A tryptophan sits on one of the strands that form our site, among glutamines, isoleucines and alanines. The target is a WYL domain-containing protein from Desmospora, possibly just one domain of it.

Target sequence: MIDETLRQAIRQEVPVQMIYLDQKGCITQRWVRVQSISRADILVYCLHKRAYRRFKRERVLAAALEDWSFSRCGMTGSTGMIGVD

Starting nanobody: QVQLVESGGGLVQAGGSLRLACIASGRTASRRSVAWFRQAPGKEREFVAAIFRVLGSTYYGESVKGRFTISRDNAKNTVYLQMNRLKPEDTAVYFCAADGGGYLNIRNPSDYDFWGQGTQVTVSS

A model of the two together, with the target as the first chain:
Amino acid sequence: MIDETLRQAIRQEVPVQMIYLDQKGCITQRWVRVQSISRADILVYCLHKRAYRRFKRERVLAAALEDWSFSRCGMTGSTGMIGVD
Amino acid sequence: QVQLVESGGGLVQAGGSLRLACIASGRTASRRSVAWFRQAPGKEREFVAAIFRVLGSTYYGESVKGRFTISRDNAKNTVYLQMNRLKPEDTAVYFCAADGGGYLNIRNPSDYDFWGQGTQVTVSS
Repeated sequence: MIDETLRQAIRQEVPVQMIYLDQKGCITQRWVRVQSISRADILVYCLHKRAYRRFKRERVLAAALEDWSFSRCGMTGSTGMIGVD
Repeated sequence: QVQLVESGGGLVQAGGSLRLACIASGRTASRRSVAWFRQAPGKEREFVAAIFRVLGSTYYGESVKGRFTISRDNAKNTVYLQMNRLKPEDTAVYFCAADGGGYLNIRNPSDYDFWGQGTQVTVSS
């Protein structure tokens, strides 16, 4: 499920909402563009950090693709998908 | 923009139940992760529960796990908090909050951009 979603995000070049358990045990939400998937890690471009990051696959708790509302005209001027705010 | 309105608060005896609702409006309201926080007099705001847009994943604070259930009705743009087996220590103002679309540590109130005005819950012994 998660792997399928991440692979689809790569193919479709769309951002992913990723729920990730960090090393401090905090549950976090991030918006990322997945670049590649290896056996233990995923390489992503993290939208809010504007940087490439590696995340451990075992710590990804959930993932979903962003819907197409991001493509509405110029709107948002934001990076994101969620830049509607 | 997103607007949030809580309802369902009130006075209830210990052991009772109450259901709060967080009604969201705005263009992207249904696309946001939503959390409940509570604040008792003289205390810091405490994380209660969250429901993520993705797959409806839910997470709870330890003090409420097993007693409270968060759920979402997408047709009504409403997030519910079902509170069972209420205790006097659950007395607080309960706030719903929604993310602004960026990084979010689920327990950190500062990471949520939109807030309701709060609804009072009072549990008598």

Every structure and every effect on binding here comes from building and judging computer models, with nothing measured. Numbering runs sequentially along each chain, without an antibody scheme.

At the start, the binder's CDR3 loop runs along target I27, Q29 and that tryptophan, W31. CDR2 covers target Q17, I19 and L61 to A64, while CDR1 reaches acidic residues nearby. Each trial mutates the reference, meaning the best binder so far.

Problem 1. What happens when we change L to Q at position 104, in CDR3?

Solution. The variant is less likely to bind, by the model. L104 packs against target Q29 and shares a backbone hydrogen bond with it, whereas the variant finds no reliable pose. Glutamine has the same backbone groups, so the nonpolar side chain probably matters.

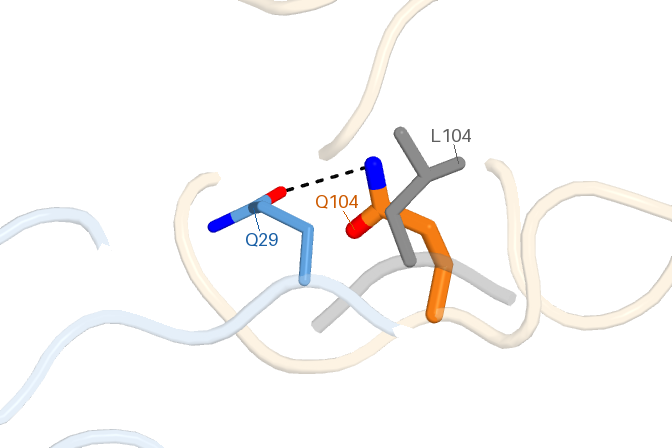
L to Q at position 104 beside target Q29, with the old side chain gray, the new one orange and the target blue. Each close-up shows one of several predicted models, with close polar atoms joined by dashes; the text goes by what most predictions agree on, which may be fewer bonds.

Problem 2. What if we combine R to Q at position 53, in CDR2, with L to F at 104 and F to W at 114, in CDR3?

Solution. The set is predicted to be deleterious. F104 keeps leucine's contacts, but Q53 gives up a salt bridge to target E66, and W114 loses the packing on target D85. Binder D99 also loses its hydrogen bond to target Q29. No single mutation can be blamed.

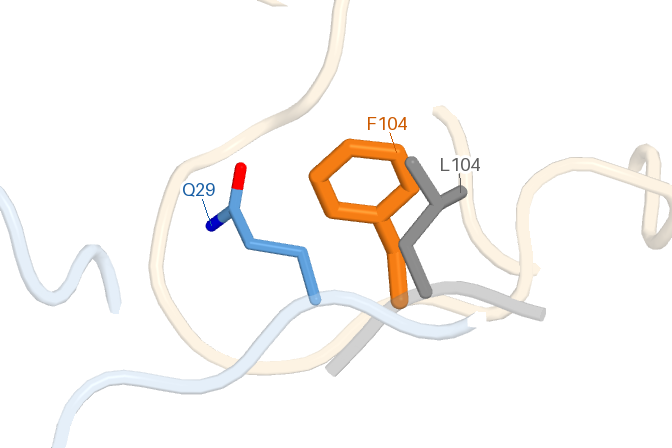
L to F at position 104, with target Q29.

Problem 3. How does CDR3 take G to E at position 101 together with L to P at 104?

Solution. By the model, binding becomes far less likely. The reference's backbone bonds to target W31 and Q29 through these positions, and the variant cannot be placed with confidence. Proline lacks an amide hydrogen and glutamate is less flexible than glycine, so either could disturb that pairing.

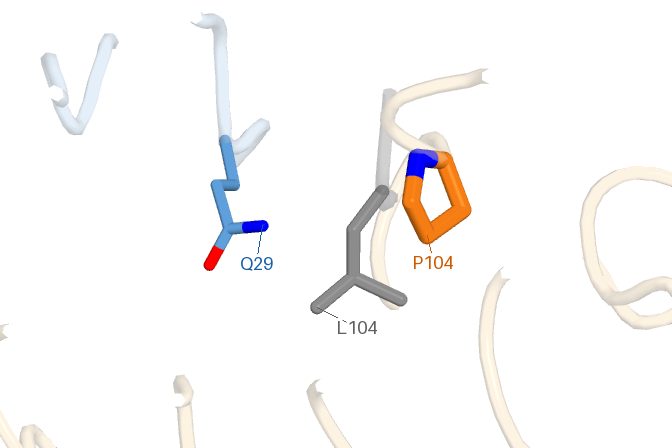
L to P at position 104, with target Q29.

Problem 4. What comes of R to L at position 27, in CDR1?

Solution. The predicted effect is neutral. Binder R27 lies near target R72, a like charge, while leucine makes no lasting contact. That repulsion apparently costs little.

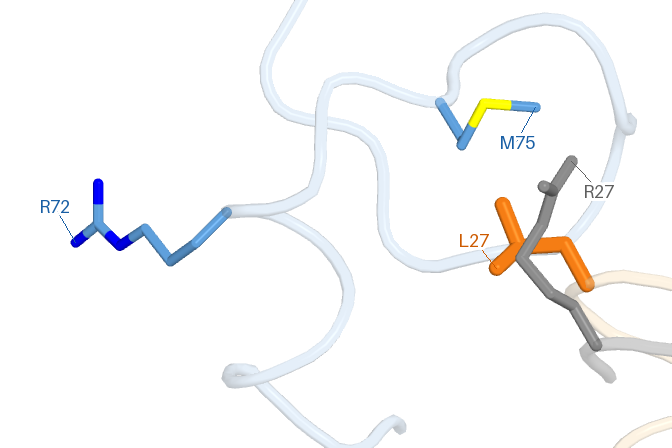
R to L at position 27, with target R72 and M75.

Problem 5. What about F to K at position 52, in CDR2?

Solution. This is predicted to be strongly deleterious. F52 rests on target I19 and I27, and with lysine no dependable pose emerges. These hydrocarbon side chains probably offer a charged group nothing to replace the water it would shed.

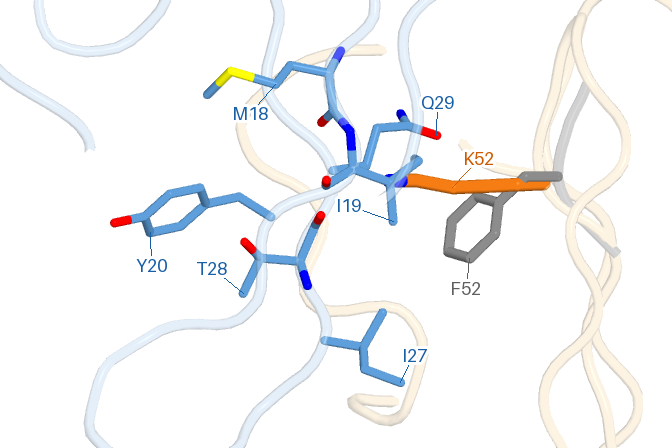
F to K at position 52, laid onto the earlier design's pose, with target I19, I27 and their neighbours.

Problem 6. Where does R to H at position 53 leave us?

Solution. The variant is about as likely to bind, by the model. Histidine only grazes target Q17 and E66, giving up the salt bridge, while binder L55 gains packing on target I19. Either the bridge is worth little here or the new packing offsets its loss.

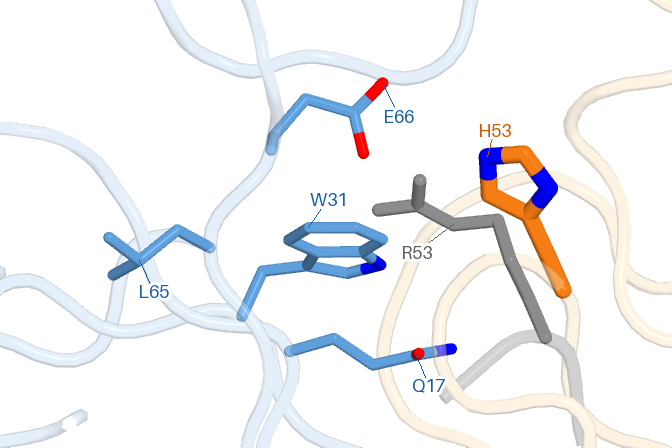
R to H at position 53, with target Q17, W31, L65 and E66.

Problem 7. How does I to Y at position 106, in CDR3, fare?

Solution. It is predicted to be deleterious. Tyrosine keeps both the packing and the backbone bond with target I27. In CDR2, V54 loses its backbone bond to target Q17, but R53 gains a bond there and V54 reaches target I19. These contacts do not clearly explain the result.

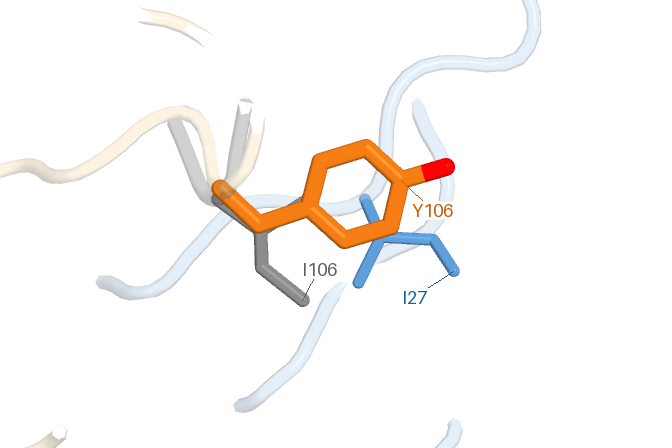
I to Y at position 106, with target I27.

Problem 8. What follows from Y to R at position 59, in CDR2, plus G to L at 101 and N to V at 105, in CDR3?

Solution. The model makes this variant less likely to bind. R59 keeps tyrosine's contact with target I27 but loses L61, and L101 drops glycine's backbone bond to target W31. V105 packs on target C26, which asparagine only brushes, yet the losses seem to outweigh the gains.

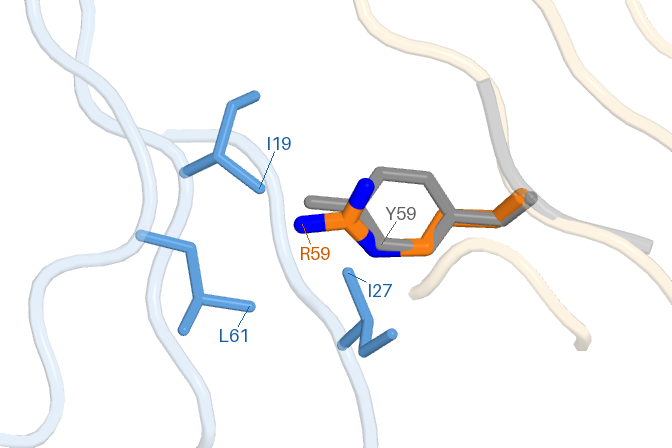
Y to R at position 59, with target I19, I27 and L61.

Problem 9. What if CDR2 takes V to I at position 54, L to Y at 55 and Y to W at 59?

Solution. Together they are predicted to be neutral. I54 gains target I19 but loses A63 and the backbone bond to Q17. Y55 packs on target A62 and bonds to the backbone of A63, both scarcely touched by leucine. W59 covers target I27 and L61 as tyrosine does. Extra bulk seems tolerated here without being rewarded.

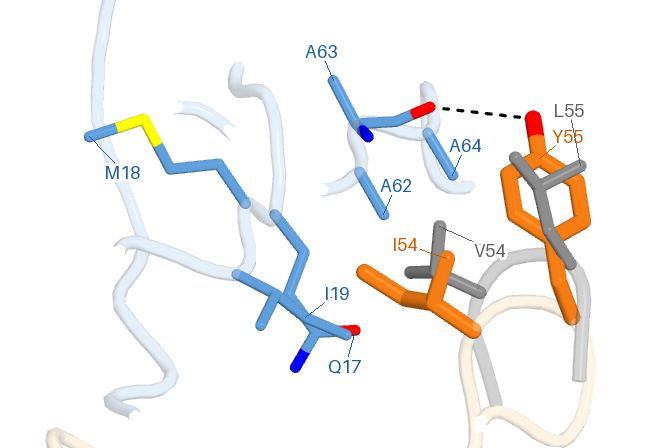
V to I at position 54 and L to Y at 55, with target Q17 to I19 and A62 to A64.

Problem 10. What do D to E at position 99 and G to L at 102 do in CDR3?

Solution. The pair is predicted to be beneficial and becomes the reference. The pose shifts, with E99 preserving the hydrogen bond to target Q29. Where G102 offers a backbone bond to Q29, L102 pairs with the backbone of target W31 and packs against W31, L47 and H48. Covering that largely nonpolar patch is a plausible gain, though neither mutation is tested alone.

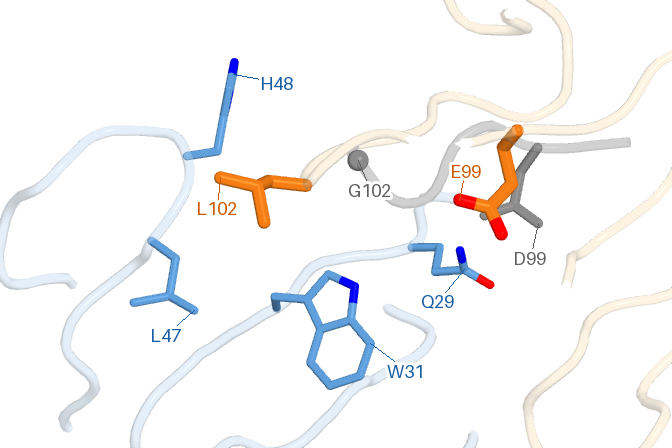
G to L at position 102 and D to E at 99, with target Q29, W31, L47 and H48.

Problem 11. What of T to G at position 28 and S to I at 33, in CDR1, with I to M at 106?

Solution. This variant is more likely to bind, by the model, so we carry all three forward. The pose moves again, and position 28 makes little contact either way. I33 replaces a hydrogen bond to target Q29 with packing. M106 keeps the contacts with target I27 and adds I19, while binder F52 trades target I27 and Q29 for Q17 and A62. Better nonpolar coverage may explain the joint gain.

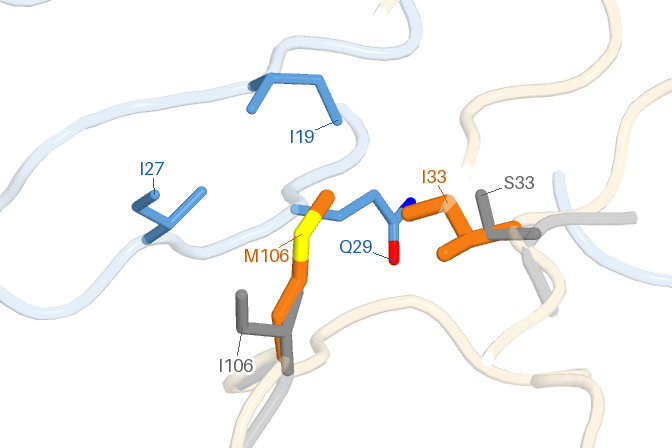
I to M at position 106 and S to I at 33, with target I19, I27 and Q29.

Problem 12. Does G to D at position 56, in CDR2, matter?

Solution. The mutation is predicted to be beneficial and joins the reference. Neither residue touches the target steadily, so the effect is presumably indirect, perhaps through loop shape. Binder R53 now packs on target A64 and hydrogen-bonds to Q17 and the backbone of L65, taking over that last bond from binder R31.

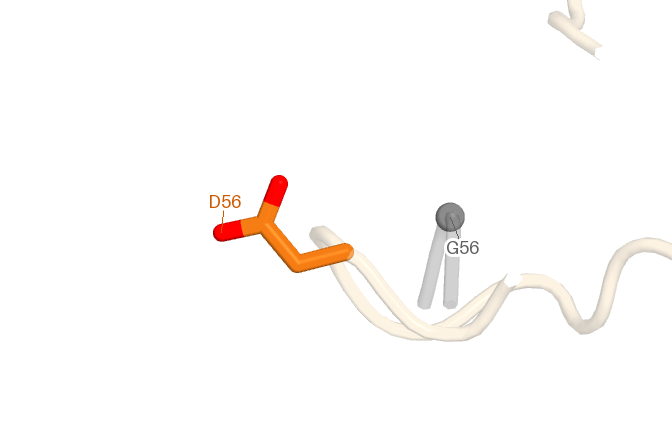
G to D at position 56, with the old binder laid onto the new pose and no target residue close enough to draw.

Problem 13. What now happens with R to L at position 53?

Solution. Binding is less likely, by the model. Leucine cannot make arginine's side-chain hydrogen bonds and loses steady contact. The pose shifts and binder R32 picks up target Q17 and L65, apparently without making up the loss. Histidine was tolerated earlier, so arginine's value may depend on the pose or on what replaces it.

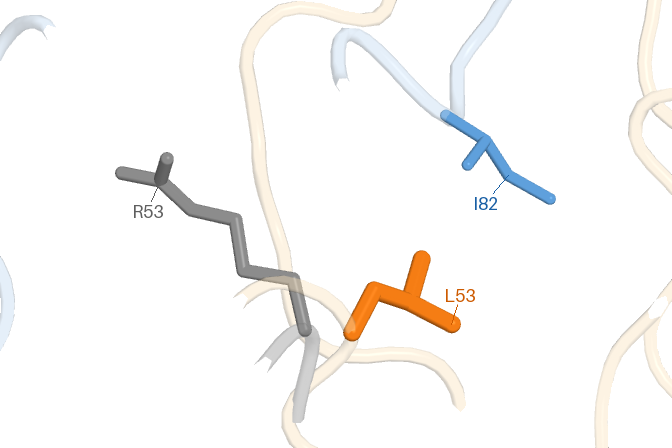
R to L at position 53, with the old binder laid onto the new pose and target I82 drawn.

Problem 14. How about L to R at position 104?

Solution. The prediction is strongly deleterious. Leucine's packing and backbone bond with target Q29 give way to an uncertain pose. As with glutamine, a polar side chain seems ill suited here, even facing a polar target residue.

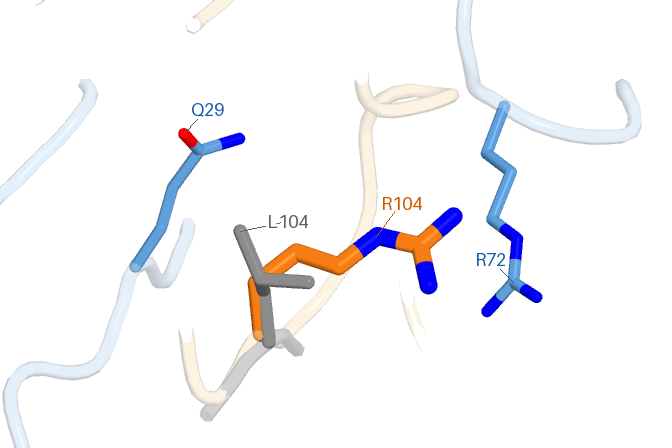
L to R at position 104, with target Q29 and R72.

Problem 15. What results from G to Y at position 100 with L to K at 102, both in CDR3?

Solution. The pair leaves the binder far less likely to bind, by the model. Y100 merely skims target Q29 and W31, where glycine has no steady contact. K102 retains the backbone bond to target W31 and contact with H48, but stops packing on W31 and L47, and the pose shifts. Lost nonpolar cover is a likely contributor, though tyrosine may also hurt.

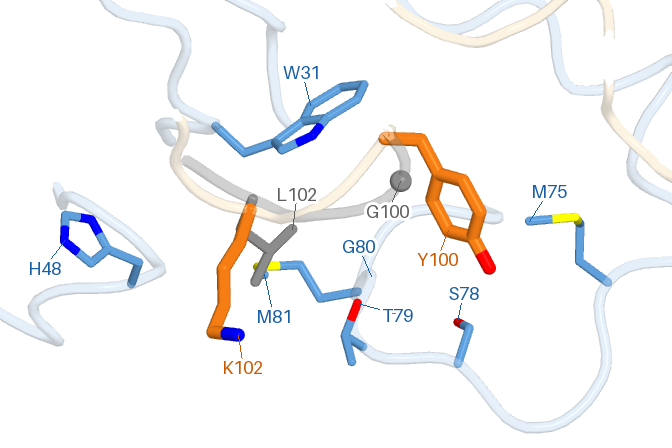
L to K at position 102 and G to Y at 100, with target W31, H48, M75 and S78 to M81.

Problem 16. What if V to T at position 54 accompanies L to F at 104?

Solution. A strongly deleterious effect is predicted. F104 again preserves the contacts with target Q29. The more polar T54 loses valine's packing on target A62, and binder E99 loses a hydrogen bond it has by now formed with target Q17. These losses may contribute, but phenylalanine is not cleared.

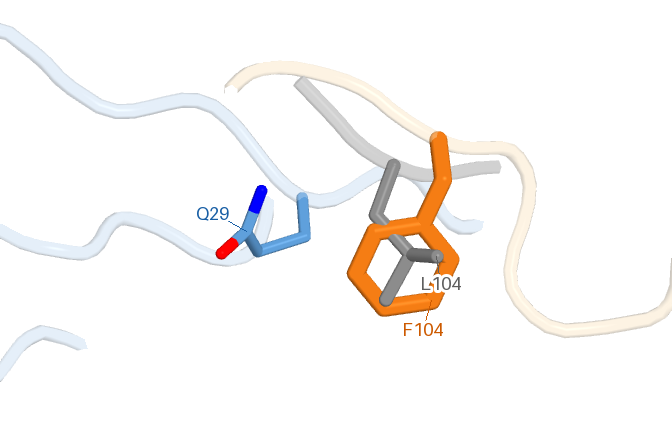
L to F at position 104, with target Q29.

Problem 17. How do S to Y at position 57, in CDR2, and L to I at 104 work together?

Solution. By the model, this binder is much less likely to bind. I104 keeps leucine's contacts, and Y57 packs on target I19, L61 and A62, where serine only brushes A62. However, the pose shifts, binder F52 leaves target A62 and A64, and binder R53 loses its bond to target Q17. New packing may come at the expense of established contacts, though the mutations cannot be separated.

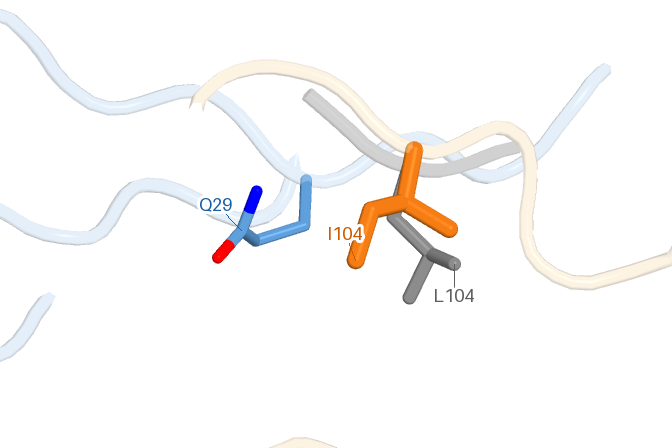
L to I at position 104, with target Q29.

The best design is the reference from trial 12, carrying the mutations of trials 10, 11 and 12. It has a confidently modelled interface and is predicted to be far more likely to bind than the start.

Final sequence: QVQLVESGGGLVQAGGSLRLACIASGRGASRRIVAWFRQAPGKEREFVAAIFRVLDSTYYGESVKGRFTISRDNAKNTVYLQMNRLKPEDTAVYFCAAEGGLYLNMRNPSDYDFWGQGTQVTVSS

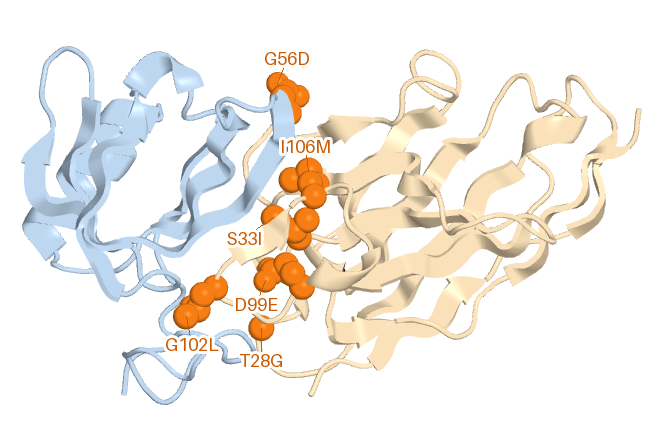
The final complex, with the target pale blue, the binder pale orange and side chains that differ from the start as orange spheres.

What does this target want? The predictions favor a CDR3 whose backbone pairs with target W31, Q29 and I27 through positions 102, 104 and 106, each bearing an aliphatic side chain: leucine, leucine and methionine. Binder Y103 adds packing on target T28, R30 and H48, and binder I33 rests on Q29. In CDR2 they favor nonpolar F52 and V54 over the target's alanines, with F52 also covering I19. Binder R53 and E99 supply hydrogen bonds to target Q17, and D56 appears to help indirectly.

The predictions argue against lysine at 52, polar or charged side chains at 104, tyrosine at 106 and, in the later pose, leucine at 53. Lysine at 102, threonine at 54 and replacing G101 are suspect too, though tested only in combinations.